# Substitutions in an antibody Fv modelled against an enterococcal PTS EIIB protein

The target is a PTS EIIB type-2 domain-containing protein from Enterococcus.

Target sequence: MIMEKKNILVVCGNGAATSTMVLQTLKEMFDEKGVRVELAQKKVQEVNELIKDDYYDMVVSTSGTDFVNPHSIPVFSGVPLLTGLGKEQMLDDVLAALK

Starting Fv, with heavy (HC) and light (LC) chains each numbered sequentially: VH: QVQLTESGPGLVAPSQSLSITCTVSGFSLTEYDVHWVRQPPGKGLEWLVVIGASGNAYYNSALKSRLSISKDNSKSQVFLKMNSLQTDDTAMYYCARSIGLLYWGQGTTLTVSS VL: DIELTQSPATLSVTPGDSVSLSCRASQSLRITVHWYQQKSHESPRLLIKYASILESGIPSRFSGSGSGTDFTLSINSVETEDFGMYFCQQHQGLSTTFGGGTKLEIK

Folding the sequences together gives this model.
Amino acid sequence: MIMEKKNILVVCGNGAATSTMVLQTLKEMFDEKGVRVELAQKKVQEVNELIKDDYYDMVVSTSGTDFVNPHSIPVFSGVPLLTGLGKEQMLDDVLAALK
Amino acid sequence: QVQLTESGPGLVAPSQSLSITCTVSGFSLTEYDVHWVRQPPGKGLEWLVVIGASGNAYYNSALKSRLSISKDNSKSQVFLKMNSLQTDDTAMYYCARSIGLLYWGQGTTLTVSS
Amino acid sequence: DIELTQSPATLSVTPGDSVSLSCRASQSLRITVHWYQQKSHESPRLLIKYASILESGIPSRFSGSGSGTDFTLSINSVETEDFGMYFCQQHQGLSTTFGGGTKLEIK
């Protein structure tokens, strides 16, 4: 089985500490599960332009989830990673959606 | 204990405007998007509008000229206005929270009648 | 705008039957389709997210499959509490939409 690298767009409208927490939590989970990913952090204002192309496999956002999304890229809220509420379920759903 | 509760006027005359409020608890409006969906009696679900965590709104194109949405983050309230009501706007109006709409309010009935 | 066409409009079955409900999209949605159940006088209830992910607390007799334009909700061995309306939804684009629904009713 060839493990194809997944490209994940991570969107935070908050400060640098919040962004670091979200990226680190996702990276640790993907490392633990053996999923090859590239995490690209961008600002919420950049998302609609970036997802005009069918490049990203998923978006994780702490700044809402309703983007102009012509390729129907799966979009998940990253808020559970900040609050801890529903974190494990959110991470399980993220993994399931990348299969 | 995520909760959404709709409140509205119940009965409105044709040509007048609807104003309904969704009051939320258990989450912040700065973190999650809120949708409005309506359902005429005996019919399917019709999506109306979303207001995003950032405050941007996206409207059902067929209804865009008559709809407006706003929110007050500090009061945990989302406000929907619909102008120029007609009898076929009679429906149950729901607010719901995004990511698959897992959390729905109980709905509020609007009847448009003379 | 993306259209979702659900079929059949009505499905009459006996409890214990296994059934499949169809949702067809006018454009590819990858896996971004969600399924809801609605019983009389209740708000819709999320069953399946992203085509195949069962929401927590939903019975395992429900399952979802499909990608692209053709999506299926399956109920293995229908129970009496399953009768009601079923809707598919896409909501990741500008034109967030629901399908027209399938009524699951007792034969």

All structures and outcomes here are computed rather than measured, so real binding may differ.

## HC position 58 and the light-chain loops

The first variant, HC Y58F, leaves predicted binding essentially unchanged. In CDR-H2, Tyr58 rests against target Val68, whereas phenylalanine, lacking the hydroxyl, only grazes target Asp66. Neither the hydroxyl nor this packing appears to matter much, and the starting Fv remains the parent sequence.

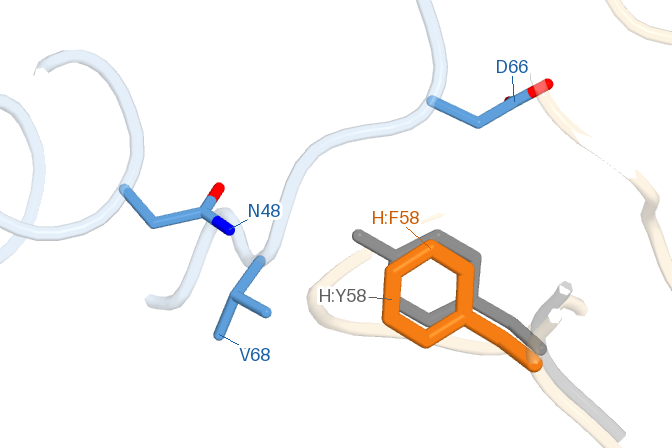
HC Y58F near target Asn48, Asp66 and Val68, with the old side chain gray, the new one orange and target residues blue. Dashes in these pictures mark polar contacts in a single prediction; some don't hold up in repeat predictions, and the text doesn't count them.

Combining HC Y58F with LC S28V, I31L and G93R is predicted to weaken binding greatly. In the parent sequence, LC Ile31 of CDR-L1 lies against target Pro74 and Ala97, while LC Ser28 and Gly93 make only glancing contacts. The variant cannot be placed reliably on the target, so its contacts are unknown, and this result alone singles out no substitution.

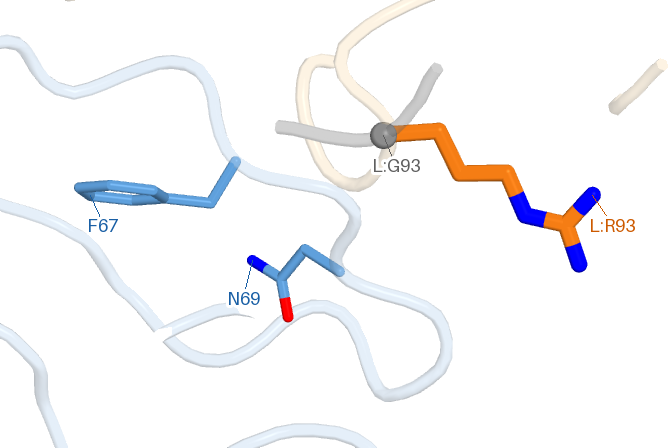
LC G93R, overlaid on the parent pose, near target Phe67 and Asn69.

LC I31L alone also gives a much poorer predicted binder, with no dependable binding orientation. Leucine is similarly hydrophobic but branches one carbon farther from the backbone, which suggests that the fit against target Pro74 and Ala97, or the loop's conformation, depends on isoleucine's shape. This substitution could by itself account for the preceding loss.

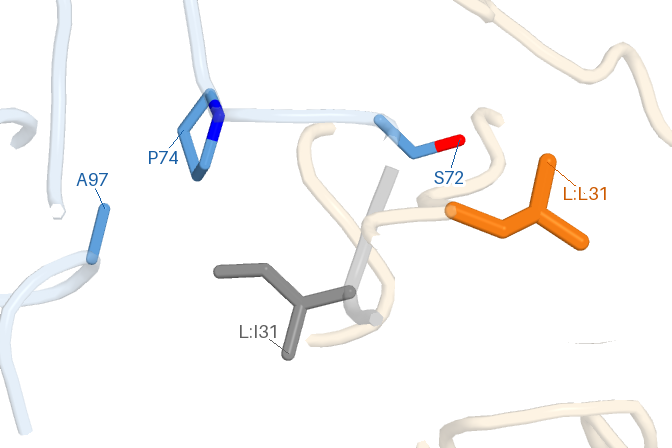
LC I31L, overlaid on the parent pose, near target Ser72, Pro74 and Ala97.

A variant carrying HC H35Q with LC R30H, T32K and G93N is predicted to weaken binding sharply. LC Arg30 originally forms a salt bridge with target Asp54, and LC Thr32 hydrogen-bonds to the backbone of target Ser72. The new complex is uncertain, but a shorter, mostly neutral histidine is unlikely to preserve the salt bridge. The other substitutions may also contribute.

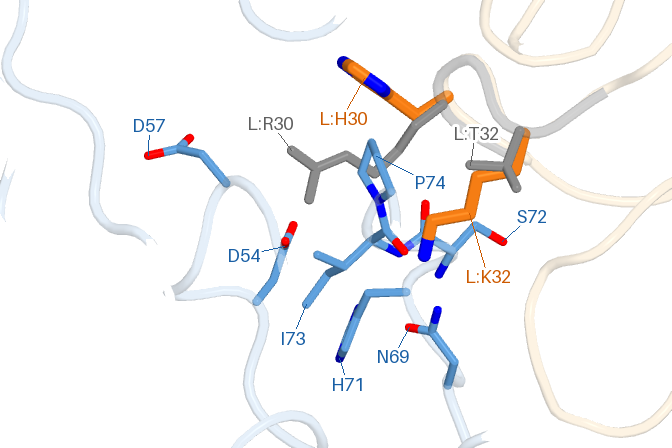
LC R30H and T32K, overlaid on the parent pose, near target Asp54, His71 and Ser72.

HC E31G, V50M and Y58F together with LC T32H likewise yield a far poorer predicted binder, without a trustworthy pose. Glycine removes the HC Glu31 side chain that lies on target Val79, while larger residues replace HC Val50 beside target Asp66 and LC Thr32 beside target Ser72. Lost packing and crowding are both plausible, but cannot be separated.

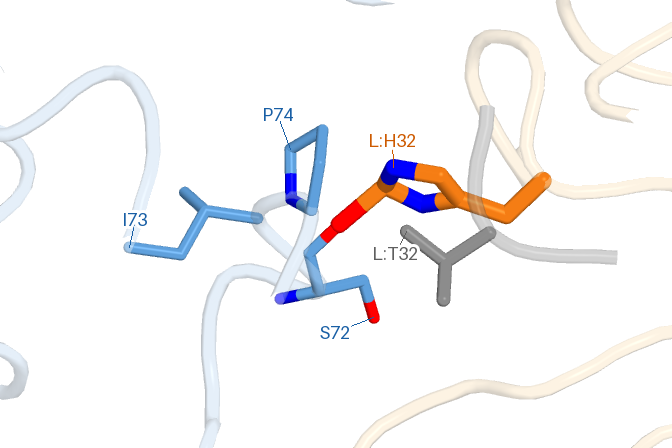
LC T32H near target Ser72, Ile73 and Pro74.

With HC Y58W, predicted binding stays about the same. Despite its larger ring, tryptophan gives up the contact with target Val68 and finds no lasting replacement. As with phenylalanine, the result suggests a peripheral position, and the parent sequence keeps tyrosine.

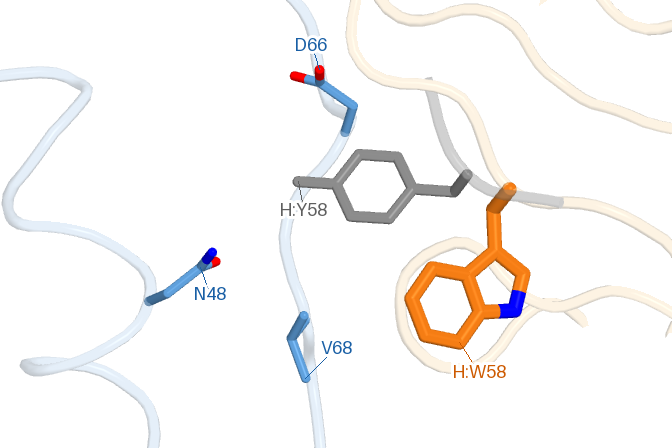
HC Y58W near target Asn48, Asp66 and Val68.

## CDR-L1 and CDR-L3 around target Ser72

LC T32N is predicted to strengthen binding and enters the parent sequence. Asparagine keeps threonine's hydrogen bond to the backbone of target Ser72. Elsewhere, LC Arg30 gains a hydrogen bond to the backbone of target His71 and LC Leu94 meets target Phe67, while LC Tyr50 and Ile53 lose their packing against target Pro74 and Ala97, respectively. The amide, which reaches farther than a threonine hydroxyl, may let the light chain settle more favorably against this target loop.

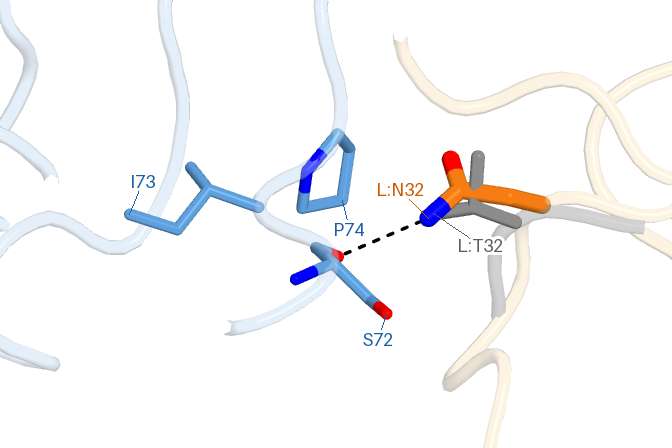
LC T32N near target Ser72, Ile73 and Pro74.

Against this new parent sequence, HC S54D with LC I31V, S56T and Q92Y is a much poorer predicted binder. LC Gln92 in CDR-L3 normally hydrogen-bonds to target Ser72 and, through its own backbone, to target Asn69. Tyrosine may disrupt this arrangement, and valine shortens the apparently sensitive side chain at LC position 31, but the complex is too uncertain to confirm either effect.

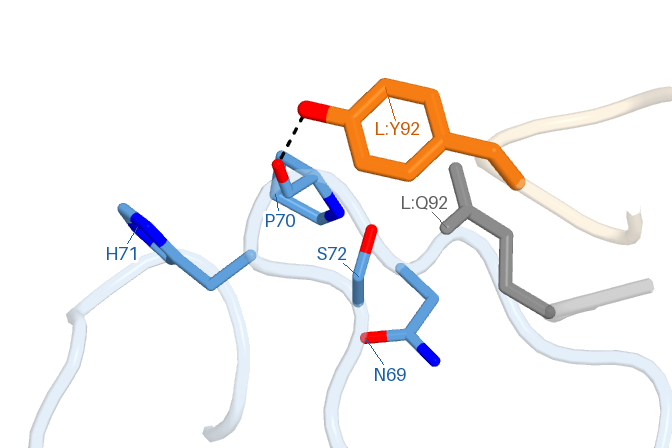
LC Q92Y near target Asn69, Pro70, His71 and Ser72.

The single substitution LC R30Y is predicted to weaken binding severely. Arginine pairs with target Asp54, hydrogen-bonds to the backbone of target His71 and lies along target Ser72, whereas tyrosine yields no reliable pose. A rigid, neutral ring probably cannot replace the charge and flexible reach that suit this acidic site.

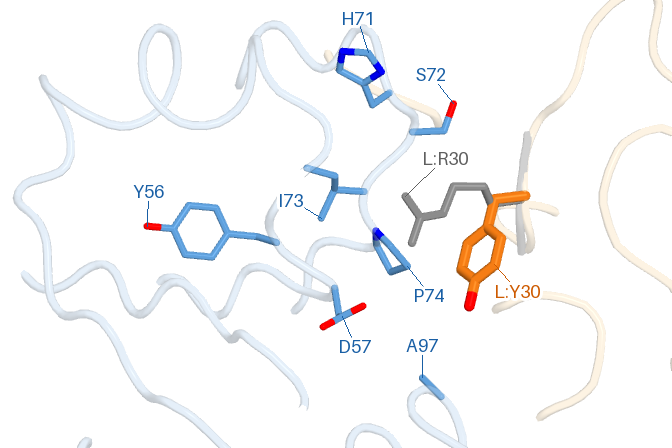
LC R30Y, overlaid on the parent pose, near target Tyr56, Asp57, His71 and Ser72.

HC E31Y and G100S with LC Q92Y and L94T produce another far poorer predicted binder, whose placement is unresolved. LC Gln92 is again replaced, and a smaller, polar threonine succeeds LC Leu94, which lies against target Asp66, Phe67 and Val68. The recurrence of Q92Y casts suspicion on it, although neither combination isolates its effect.

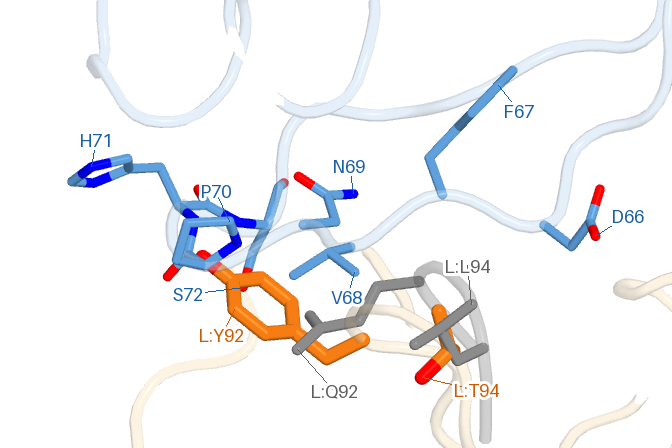
LC Q92Y and L94T, overlaid on the parent pose, along target Asp66 to Ser72.

## CDR-H2 and the target's acidic residues

HC G52F makes a better predicted binder and is carried forward. Glycine in CDR-H2 scarcely reaches target Asp66, whereas phenylalanine lies against both Thr65 and Asp66 of the target. That aspartate also gains packing from HC Ser54 and a hydrogen bond from HC Asn56, and no longer sits close to the like charge of HC Asp33. HC Ile99 picks up target Phe76, although LC Leu94 releases target Val68. The ring seems to fill unused space while giving the target carboxylate more suitable neighbors.

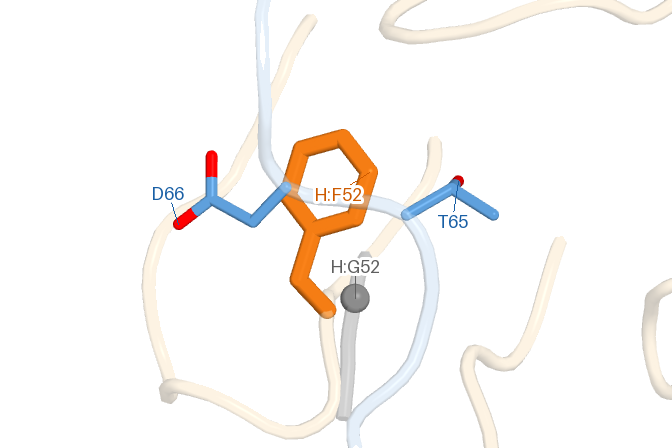
HC G52F near target Thr65 and Asp66.

Introducing HC E31S with LC L29V, R30T and K49Y is predicted to weaken binding greatly. In the parent sequence, LC Arg30 and the framework residue LC Lys49 form salt bridges with target Asp54 and Asp93, respectively. No credible pose emerges for the variant. Removal of these positive charges is a likely contributor, consistent with LC R30Y, though their share of the loss is unknown.

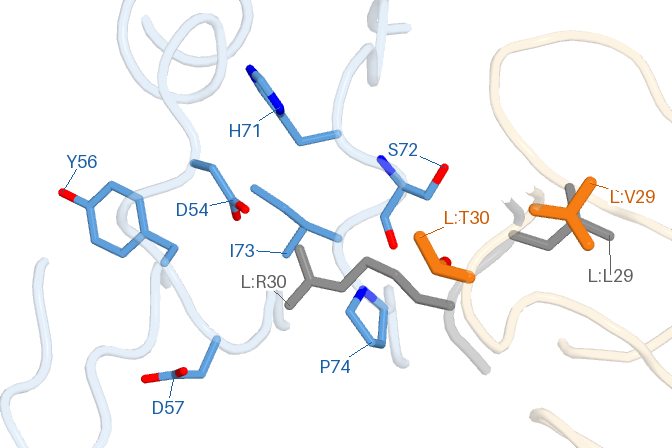
LC R30T and L29V, overlaid on the parent pose, near target Asp54, His71 and Ser72.

HC S54T and L102F with LC L54R and L94R are predicted to strengthen binding, and all four join the parent sequence. HC Thr54 preserves serine's hydrogen bond and packing with target Asp66 and also reaches target Val44, plausibly through its added methyl group. LC Arg94 lies on target Phe67 and Val68, where leucine touched Asp66 and Phe67, and forms no salt bridge. HC position 102 and LC position 54 make no persistent target contact before or after.

Meanwhile, HC Tyr32 gains packing and a hydrogen bond with target Ser77, and HC Ile99 exchanges target Thr65, Val75 and Phe76 for Ser61. The benefit cannot be assigned to any one substitution.

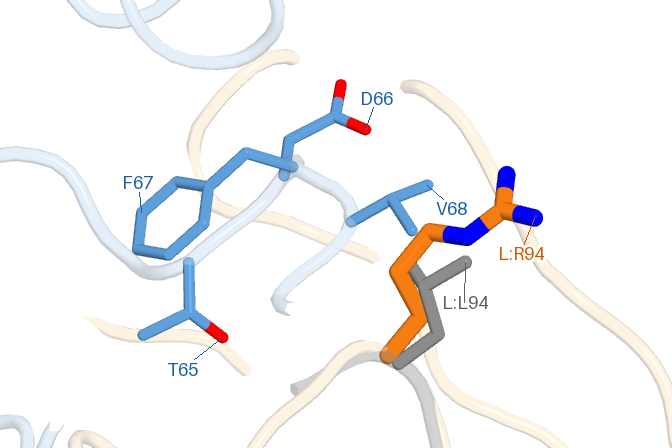
LC L94R near target Thr65, Asp66, Phe67 and Val68.

## CDR-H3, CDR-L2 and CDR-H1

The variant combining HC I99A with LC K49W, I53V and G93R is a much poorer predicted binder. It trims HC Ile99, which contacts target Ser61, Gly64 and Ser77, and LC Ile53, which contacts target Asp93 and Ala96. It also removes the lysine paired with target Asp93 and puts a bulky residue in place of a CDR-L3 glycine. Any of these could be harmful, and the uncertain pose does not distinguish them.

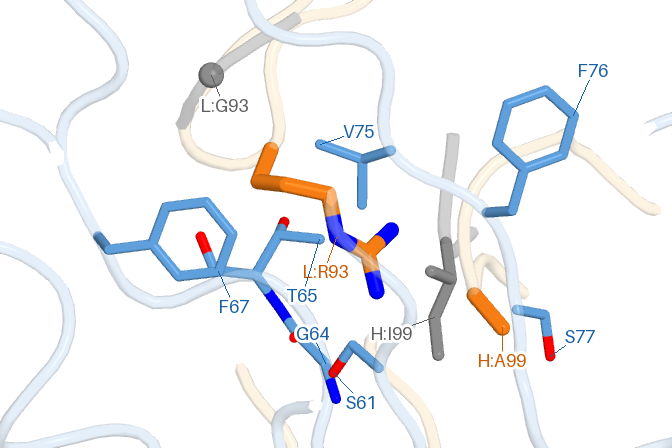
HC I99A and LC G93R, overlaid on the parent pose, near target Ser61, Gly64, Thr65, Phe67 and Ser77.

HC E31D has no appreciable effect on predicted binding and is not retained. Like glutamate, aspartate in CDR-H1 touches target Val79 and forms a backbone-to-backbone hydrogen bond with target Gly64. Neither interaction appears to need the longer side chain.

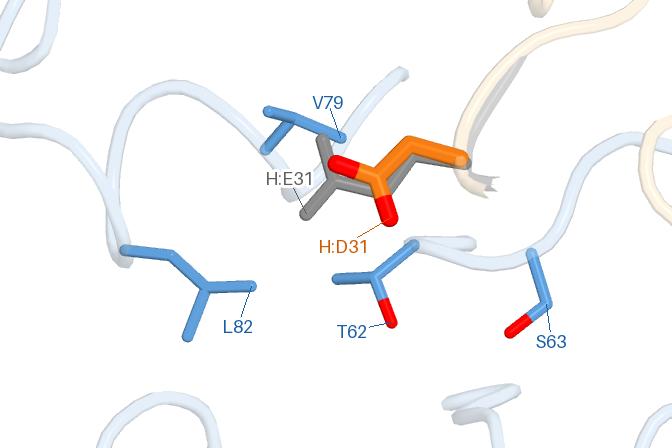
HC E31D near target Thr62, Ser63, Val79 and Leu82.

LC S56P is neither a better nor a poorer predicted binder, so serine stays. Proline rests against target Gln89, which serine only brushes, but added contact at this edge of CDR-L2 seems to bring little.

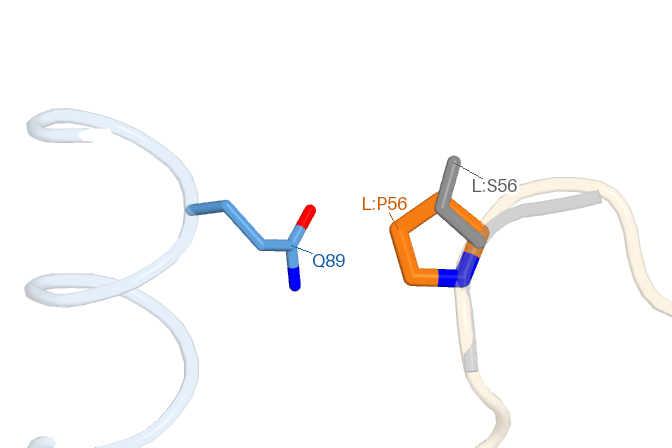
LC S56P near target Gln89.

HC Y32G is predicted to weaken binding and is not adopted. Tyrosine hydrogen-bonds to target Ser77 and covers both it and target Val79, while glycine makes no stable contact. HC Glu31 also loses target Gly64 and Val79, and HC Thr54 loses target Val44. New contacts from HC Ile99, LC Tyr50 and LC Gly93 to target Thr62, Val75 and Thr65, respectively, apparently do not compensate. The ring may therefore help position its neighbors as well as engage the target.

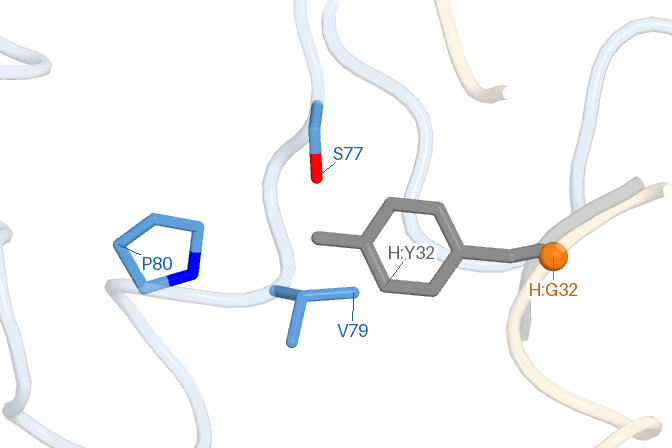
HC Y32G near target Ser77, Val79 and Pro80.

## The interface as a whole

The best design carries HC G52F, S54T and L102F with LC T32N, L54R and L94R. It is a far better predicted binder than the starting Fv, and its interface is modelled with confidence.

Final sequence: VH: QVQLTESGPGLVAPSQSLSITCTVSGFSLTEYDVHWVRQPPGKGLEWLVVIFATGNAYYNSALKSRLSISKDNSKSQVFLKMNSLQTDDTAMYYCARSIGLFYWGQGTTLTVSS VL: DIELTQSPATLSVTPGDSVSLSCRASQSLRINVHWYQQKSHESPRLLIKYASIRESGIPSRFSGSGSGTDFTLSINSVETEDFGMYFCQQHQGRSTTFGGGTKLEIK

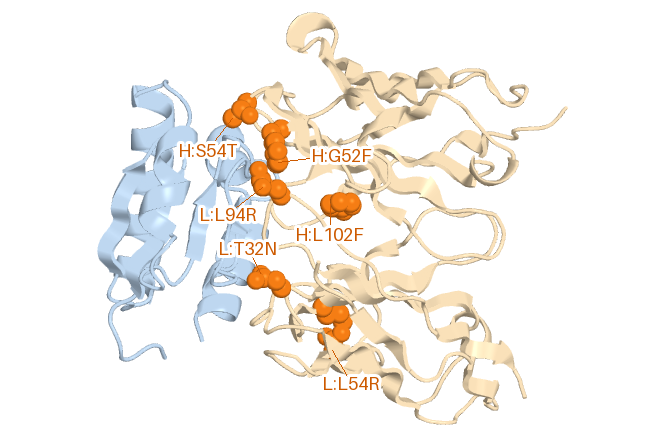
The final complex, with the target pale blue, the binder pale orange and side chains that differ from the start as orange spheres.

On the light chain, the predictions favor arginine at position 30 facing target Asp54, isoleucine at 31 against target Pro74 and Ala97, and asparagine at 32 bonding to the backbone of target Ser72. LC Lys49 opposite target Asp93 and LC Gln92 beside target Asn69 and Ser72 also seem worth preserving, although the evidence comes only from combined substitutions.

On the heavy chain, they favor aromatic side chains, with Tyr32 over target Ser77 and Val79, and Phe52 over target Thr65 and Asp66. Neutral hydrogen-bonding residues at HC positions 54 and 56 appear to suit that aspartate. HC Ile99 and LC Arg94 supply further packing, though their individual value is untested.

The predictions tolerate aromatic exchanges at HC position 58, aspartate at HC 31 and proline at LC 56, without rewarding them. They argue against removing the positive charges that face target aspartates, stripping the ring from HC Tyr32, or reshaping LC Ile31, even to leucine.